Interviewer: The target is the MutT protein from Bacillota: MERFLMAAAVIRDGDRVVLVQNRWAIGTFWSLPGGRIEPGEAAVDAVVREVREETGLQVRPGDLAYVLETFNRELNYQFLYLVFPAQVEGGALRAPEADEFTVDARWVPVDEIPRYMTWPVYRDTLLQYLGGDGRRYRLNRDAGLKPPQ

The starting binder is a nanobody, numbered sequentially along its chain: DVQLVESGGGLVHPGGSLRLSCAASGRTDVIYSTGWFRQAPGKDREFVAAIRRIYNETYYADSVQGRFTISRDNDKNSVYLQMNSLKPEDTAVYYCAAGRKGLYRRSEERAAYWGRGTQVTVSS

Here is the predicted structure of the unmutated complex.
């Protein structure tokens, strides 16, 4: 089973959060800014790097918001998704330059997150955290690979 | 660091097939995407195909879509390019490339590692 360590940021300004739009072969979809933790890289450093690359923002990660563990049994993948709250310290939100896989970045009102994030496991976990759910660990034993078109 | 070794090039008649292999060794854990670029004499190097580890997502240049198939064997740290319905325009040196990020049409500069190339010649 192939395993991926992922890090992502919840960047909040009032009732808005930053989301990014990904364009992959499996589809176009919105997510938290983030990506793979590279070998030898700390998760918090991956957050800073990925947020800068995908959004132009310079952020400082806080303590862990939540961990989401997901499996895809058809493709034999395991994901461990470490999510951190992050405070903006600089930069301005911009679309990523020359990035063929991340194509947009936006401040999104929390009540509009369901219009953007359509994969239930990722969307619902984020909304539960934003709504004050105290659980730090969530498990989905088969998340599937059907992003909306 | 990371070394990439291509094999499977050669001479073939138009309409024929070849299978290229790219074997990776060294610190292969840093590789996220592996692909193929090609360079014909007197031309710029161009993207052919790539595969990402996440979901085994595949990407093809328009000129090869439907004729070429890229695949990955994780156990052997190898990537393959099955080339069918070969045309004289496919004649080139084919380079394996690998990167920490996805490879696609305008991502040659994101390739951190390159093989030495293998010649593919399509002629009668």
């Amino acid at each position: 089973m192939e395993r991926f360590l992922m890090a992502a940021a919840v960047i909040r300004d009032g009732d808005r959060v930053v989301l990014v739009q990904n364009r992959w072969a499996i589809g176009t979809f919105w997510s938290l800014p983030g990506g793979r933790i590279e070998p030898g890289e700390a998760a918090v450093d991956a957050v800073v790097r990925e947020v800068r690359e995908e959004t132009g923002l310079q952020v400082r990660p806080g303590d862990l918001a939540y961990v989401l563990e997901t499996f895809n049994r058809e493709l034999n993948y395991q994901f461990l998704y470490l999510v951190f709250p992050a405070q903006v310290e600089g930069g301005a939100l911009r679309a990523p330059e020359a990035d063929e896989f991340t194509v947009d970045a936006r401040w999104v009102p929390v009540d509009e997150i369901p219009r953007y994030m359509t994969w239930p496991v990722y969307r619902d976990t984020l909304l539960q955290y934003l709504g004050g759910d105290g659980r730090r660990y969530r498990l989905n034993r088969d998340a599937g690979l059907k992003p909306p078109q | 660091d990371v070394q990439l070794v291509e094999s499977g090039g050669g001479l073939v008649h138009p309409g024929g097939s070849l299978r290229l292999s790219c074997a990776a060794s060294g610190r292969t854990d840093v590789i996220y995407s592996t692909g193929w670029f090609r360079q014909a004499p007197g031309k710029d190097r161009e993207f052919v195909a790539a595969i990402r580890r996440i979901y085994n997502e595949t990407y093809y240049a328009d000129s090869v879509q439907g004729r070429f198939t890229i695949s990955r064997d994780n156990d052997k740290n190898s990537v393959y390019l099955q080339m069918n319905s070969l045309k004289p325009e496919d004649t080139a040196v084919y380079y394996c490339a690998a990167g920490r990020k996805g490879l696609y049409r305008r991502s040659e500069e994101r390739a951190a590692y390159w093989g030495r190339g293998t010649q593919v010649t399509v002629s009668s």

How does it sit?

Designer: All structures and binding outcomes here are computed, not measured. In CDR2, the binder's R52, I54, Y55, E57 and Y59 lie against a largely aromatic target surface that includes F4, W24, Y77, F79 and F101. Binder R53 and framework R72 form salt bridges with target E2, while Y32 in CDR1 rests on target R36. From CDR3, R100 and K101 pair with the target's E38 and E53 respectively, and Y104 touches its F101.

Interviewer: With that design as the incumbent, is the V30R mutant expected to keep, gain or lose binding?

Designer: Likely to keep it, so the incumbent stays. In CDR1, valine only grazes target R36 and P39, and arginine grazes just P39. Binder R52 also loses contact with target F101. Position 30 seems too peripheral to matter much.

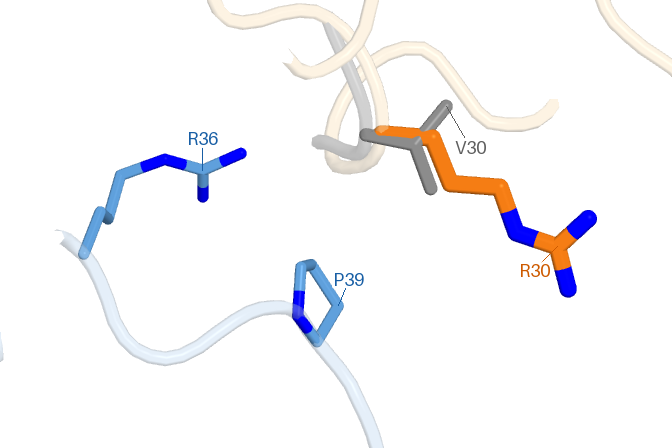
V30R near target R36 and P39, with the old side chain gray, the new one orange and target residues blue. Only one of the repeated predictions is pictured each time, with dashes for its possible hydrogen bonds; the discussion ignores those that don't recur across predictions.

Interviewer: Does I54V/G102Y make a better binder?

Designer: No, a far worse one is predicted. I54 nestles against target F4, W24 and F79, while G102 in CDR3 brushes target F101. The mutant cannot be placed reliably. Valine might underfill the aromatic patch, or tyrosine might crowd the CDR3 loop, but the two effects can't be separated.

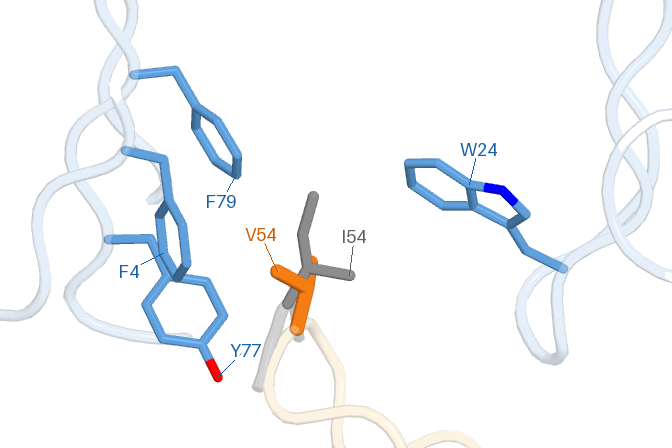
I54V with target F4, W24, Y77 and F79.

Interviewer: True or false: I54Y/Y59M would outperform the incumbent.

Designer: False, it is predicted to fall far behind, with no dependable pose. It puts a bulky ring in the isoleucine's place and removes the ring that lies on target A25 and F101. Position 54 may need a close fit, though neither of its substitutions comes alone.

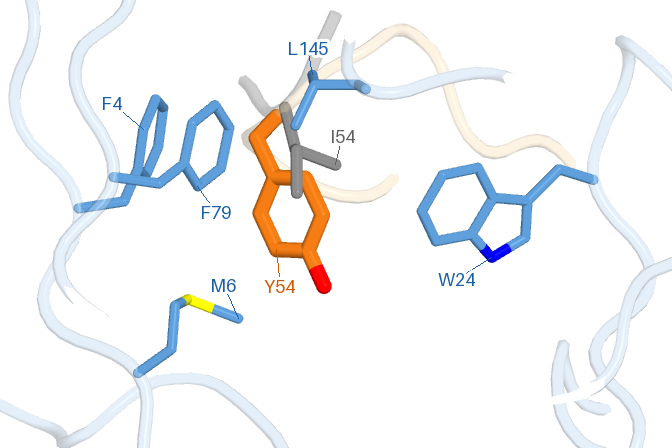
I54Y with target F4, M6, W24, F79 and L145.

Interviewer: What is expected of Y55T/G102S?

Designer: A large loss of binding. Y55 packs against target W24, I26, L75, Y77 and F79, with a backbone hydrogen bond to Y77. No convincing arrangement emerges for the mutant. Threonine is probably too small to span that surface, although the serine could contribute too.

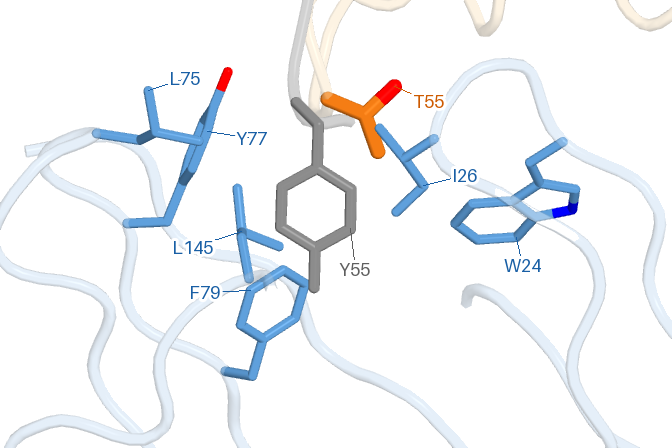
Y55T, laid onto the earlier design's pose, with target W24, I26, L75, Y77 and F79.

Interviewer: Does Y55H alone improve the binder?

Designer: No, it is modelled as far worse, and its position on the target is uncertain. This time the loss belongs to position 55. Histidine keeps a ring, but a smaller, more polar one, which I infer is a poor match for those hydrophobic neighbours.

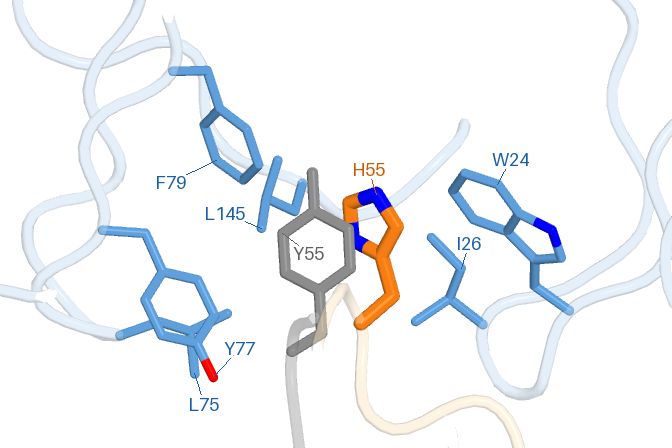
Y55H with target W24, I26, L75, Y77 and F79.

Interviewer: True or false: K101H would beat the incumbent.

Designer: False, it is expected to underperform. The binder's lysine forms a salt bridge with target E53, despite the like charge of target R49 nearby. Histidine is shorter and mostly neutral, so it would plausibly give up that bridge, but the mutant's pose is too uncertain to show this.

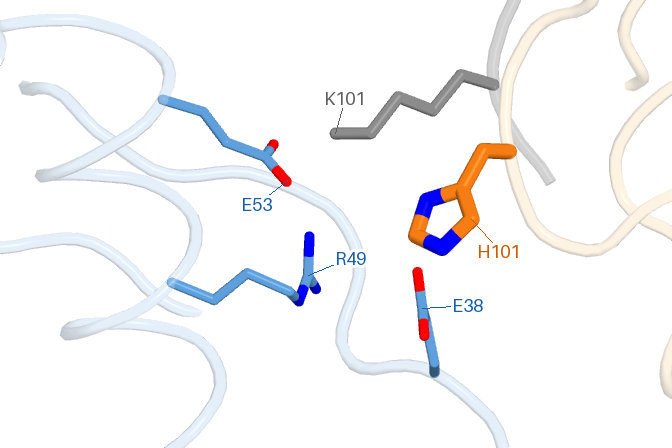
K101H with target E38, R49 and E53.

Interviewer: Would R52S keep, gain or lose binding?

Designer: Likely to lose a great deal. R52 lies against target W24 and F101, where its long chain and flat, charged tip suit the aromatic rings. Serine presumably can't reach them, and no trustworthy pose is found.

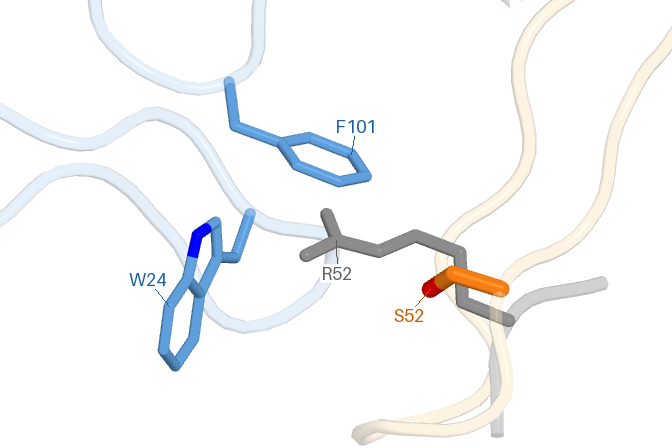
R52S with target W24 and F101.

Interviewer: Is K101R/Y104N a better binder?

Designer: Yes, it is predicted to be, and it becomes the incumbent. R101 retains the bridge to target E53, still near R49, and adds packing and a salt bridge with E38. Arginine's broad tip is well suited to engaging both carboxylates. N104 touches target E100 as well as the F101 that tyrosine touched. Further along CDR3, R105 now packs and pairs with target E100, and R106 meets target A98. The credit goes to the two mutations together.

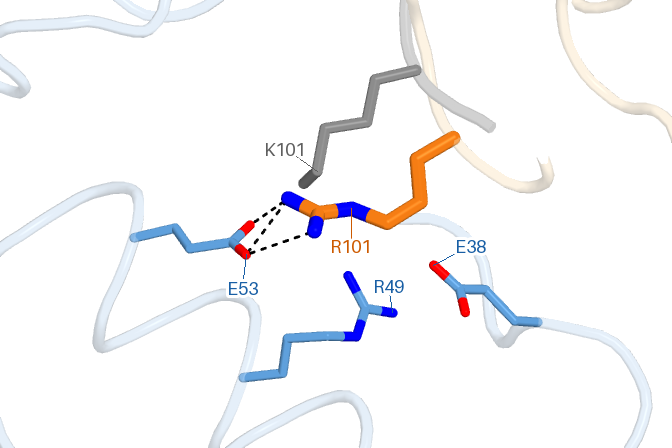
K101R with target E38, R49 and E53.

Interviewer: True or false: adding Y32F/Y55V would outperform this incumbent.

Designer: False, it is computed to bind less well. F32 rests on target R36 just as tyrosine did, but V55 retains only packing with Y77, losing the backbone hydrogen bond and the rest of the hydrophobic patch. Binder R100 trades its backbone hydrogen bond to target R36 for a salt bridge with E38, and R101 stops packing on E38. I suspect the valine, though this mutant doesn't isolate it.

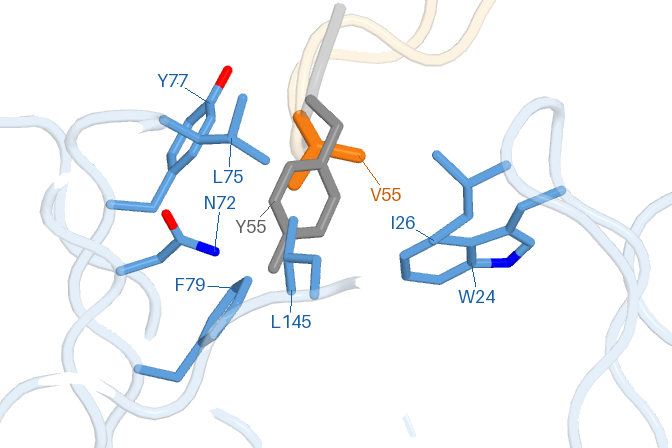
Y55V with target W24, I26, L75, Y77 and F79.

Interviewer: How is Y55R expected to fare?

Designer: Likely to lose binding heavily, and it has no credible placement. Arginine has length, but it brings a charge into the largely nonpolar site that tyrosine fills. Taken with the other replacements, this suggests the site wants a large, uncharged ring.

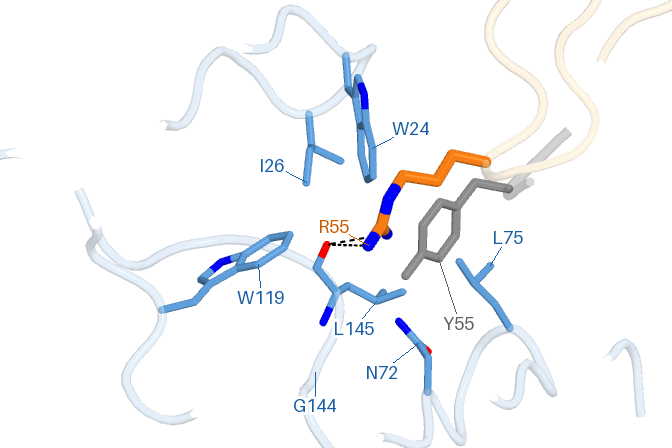
Y55R with target W24, I26, N72, L75, W119 and L145.

Interviewer: Does E57D make the binder better?

Designer: Yes, by prediction, and it is carried forward. Glutamate packs on target W24, A25 and I26 and hydrogen bonds to the backbone of A25 and I26. Aspartate keeps only the W24 packing and the A25 bond, so the contacts don't explain the gain. Perhaps the shorter chain gives up less freedom on binding.

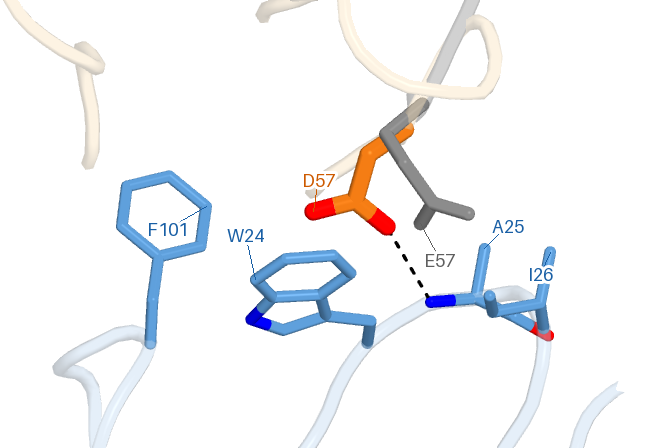
E57D with target W24, A25, I26 and F101.

Interviewer: True or false: Y59F would come out ahead.

Designer: False, the two are predicted to roughly tie, and the incumbent stays. In the current design, Y59 packs on target D99 and hydrogen bonds to its backbone. Phenylalanine lacks the hydroxyl and leans on target E100 instead. That hydrogen bond apparently adds little, or the new packing offsets its loss.

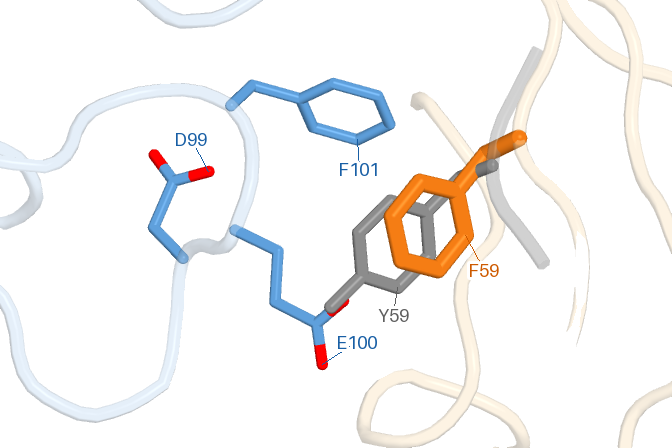
Y59F with target D99, E100 and F101.

Interviewer: And is Y59R expected to keep, gain or lose binding?

Designer: Likely to gain, making it the new incumbent. The D99 contacts give way to a hydrogen bond with the backbone of target R23 and packing on F101. Arginine's reach probably lets it donate to that backbone while lying against the ring. The nearby loop is acidic, but no salt bridge from R59 appears.

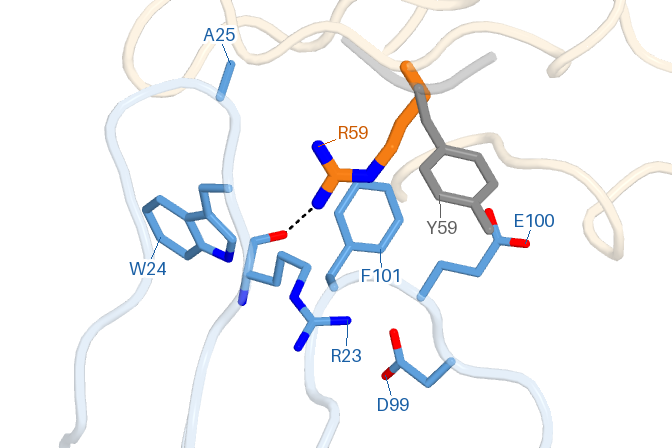
Y59R with target R23, W24, D99, E100 and F101.

Interviewer: Does R52N improve on that?

Designer: No, it is modelled as worse. Arginine packs on target W24 and F101, whereas asparagine only skims F101. Binder I54 picks up target M6, evidently not enough to compensate. Like serine, asparagine seems too short for this site.

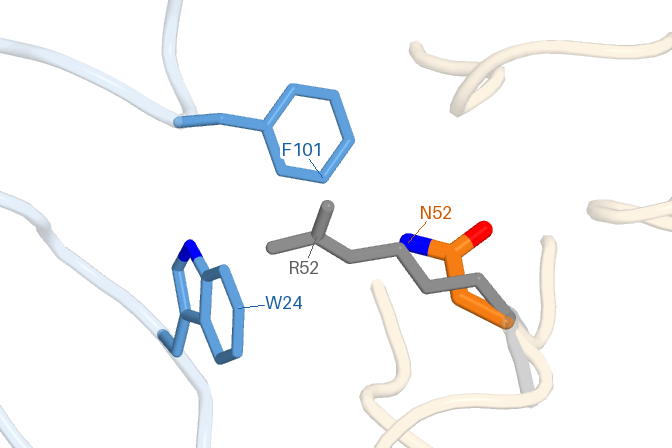
R52N with target W24 and F101.

Interviewer: True or false: R106W/R110F would outperform the incumbent.

Designer: False, it is predicted to underperform. In CDR3, W106 keeps the packing on target A98 and adds E100, while F110 loses arginine's faint touch on target D99 and F101. Binder R53 is also no longer close to the like charge of target R36. Those changes don't clearly explain the loss. Removing positive charges beside an acidic loop might, but neither mutation can be singled out.

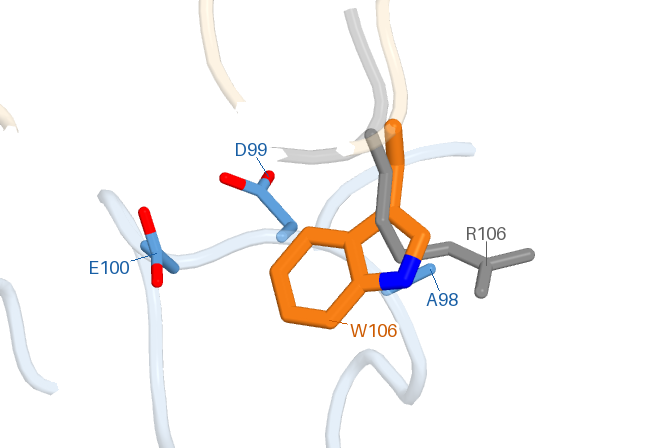
R106W with target A98, D99 and E100.

Interviewer: Would N104S keep, gain or lose binding?

Designer: Likely to keep it, leaving the incumbent in place. Asparagine packs on target E100 and F101, and serine only on F101. The contact between position 104 and E100 therefore looks dispensable.

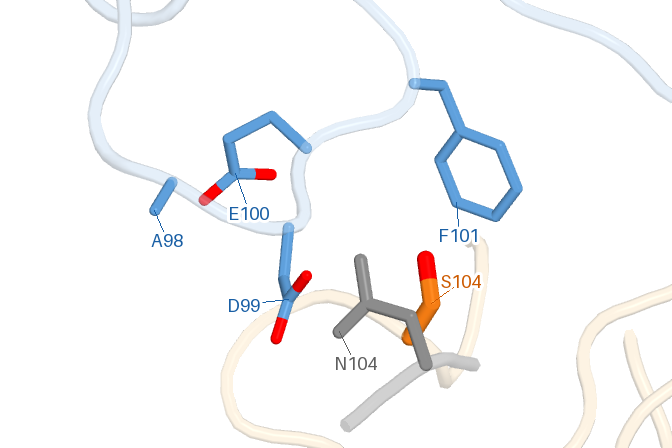
N104S with target A98, D99, E100 and F101.

Interviewer: Which design is best overall?

Designer: The E57D/Y59R/K101R/Y104N mutant. It is predicted to bind far better than the start, with moderate confidence in the modelled interface. Its sequence is: DVQLVESGGGLVHPGGSLRLSCAASGRTDVIYSTGWFRQAPGKDREFVAAIRRIYNDTRYADSVQGRFTISRDNDKNSVYLQMNSLKPEDTAVYYCAAGRRGLNRRSEERAAYWGRGTQVTVSS

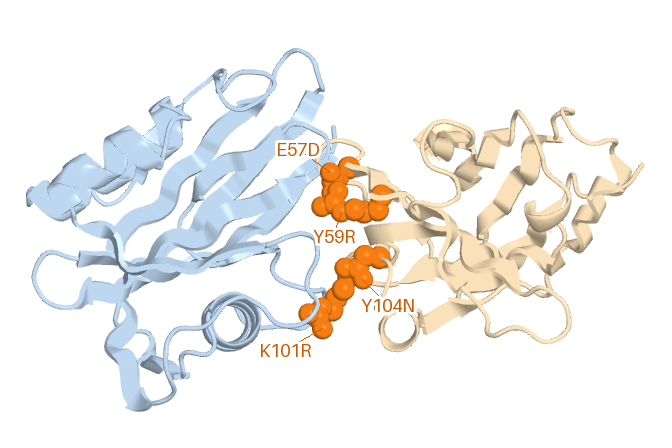
The final complex, with the target pale blue, the binder pale orange and side chains that differ from the start as orange spheres.

Interviewer: So what does this target want from a binder?

Designer: The predictions favor a CDR2 that fits its aromatic surface closely. That means tyrosine at binder position 55, covering target W24, I26, L75, Y77 and F79, and arginine at 52, against W24 and F101. Isoleucine at 54 is the cautious choice, though that evidence comes from paired mutations. Aspartate at 57 and arginine at 59 are preferred, each hydrogen bonding to the target's backbone.

Around that core, they favor positive side chains facing the target's acids: binder R53 and R72 at E2, R101 at E38 and E53, and R105 at E100. Of these, only position 101 is varied, so the others rest on modelled contacts. Position 30 takes valine or arginine, and 104 takes asparagine or serine. The predictions argue against smaller or charged residues at 55, short ones at 52, histidine at 101, and replacing R106 and R110 together with aromatics.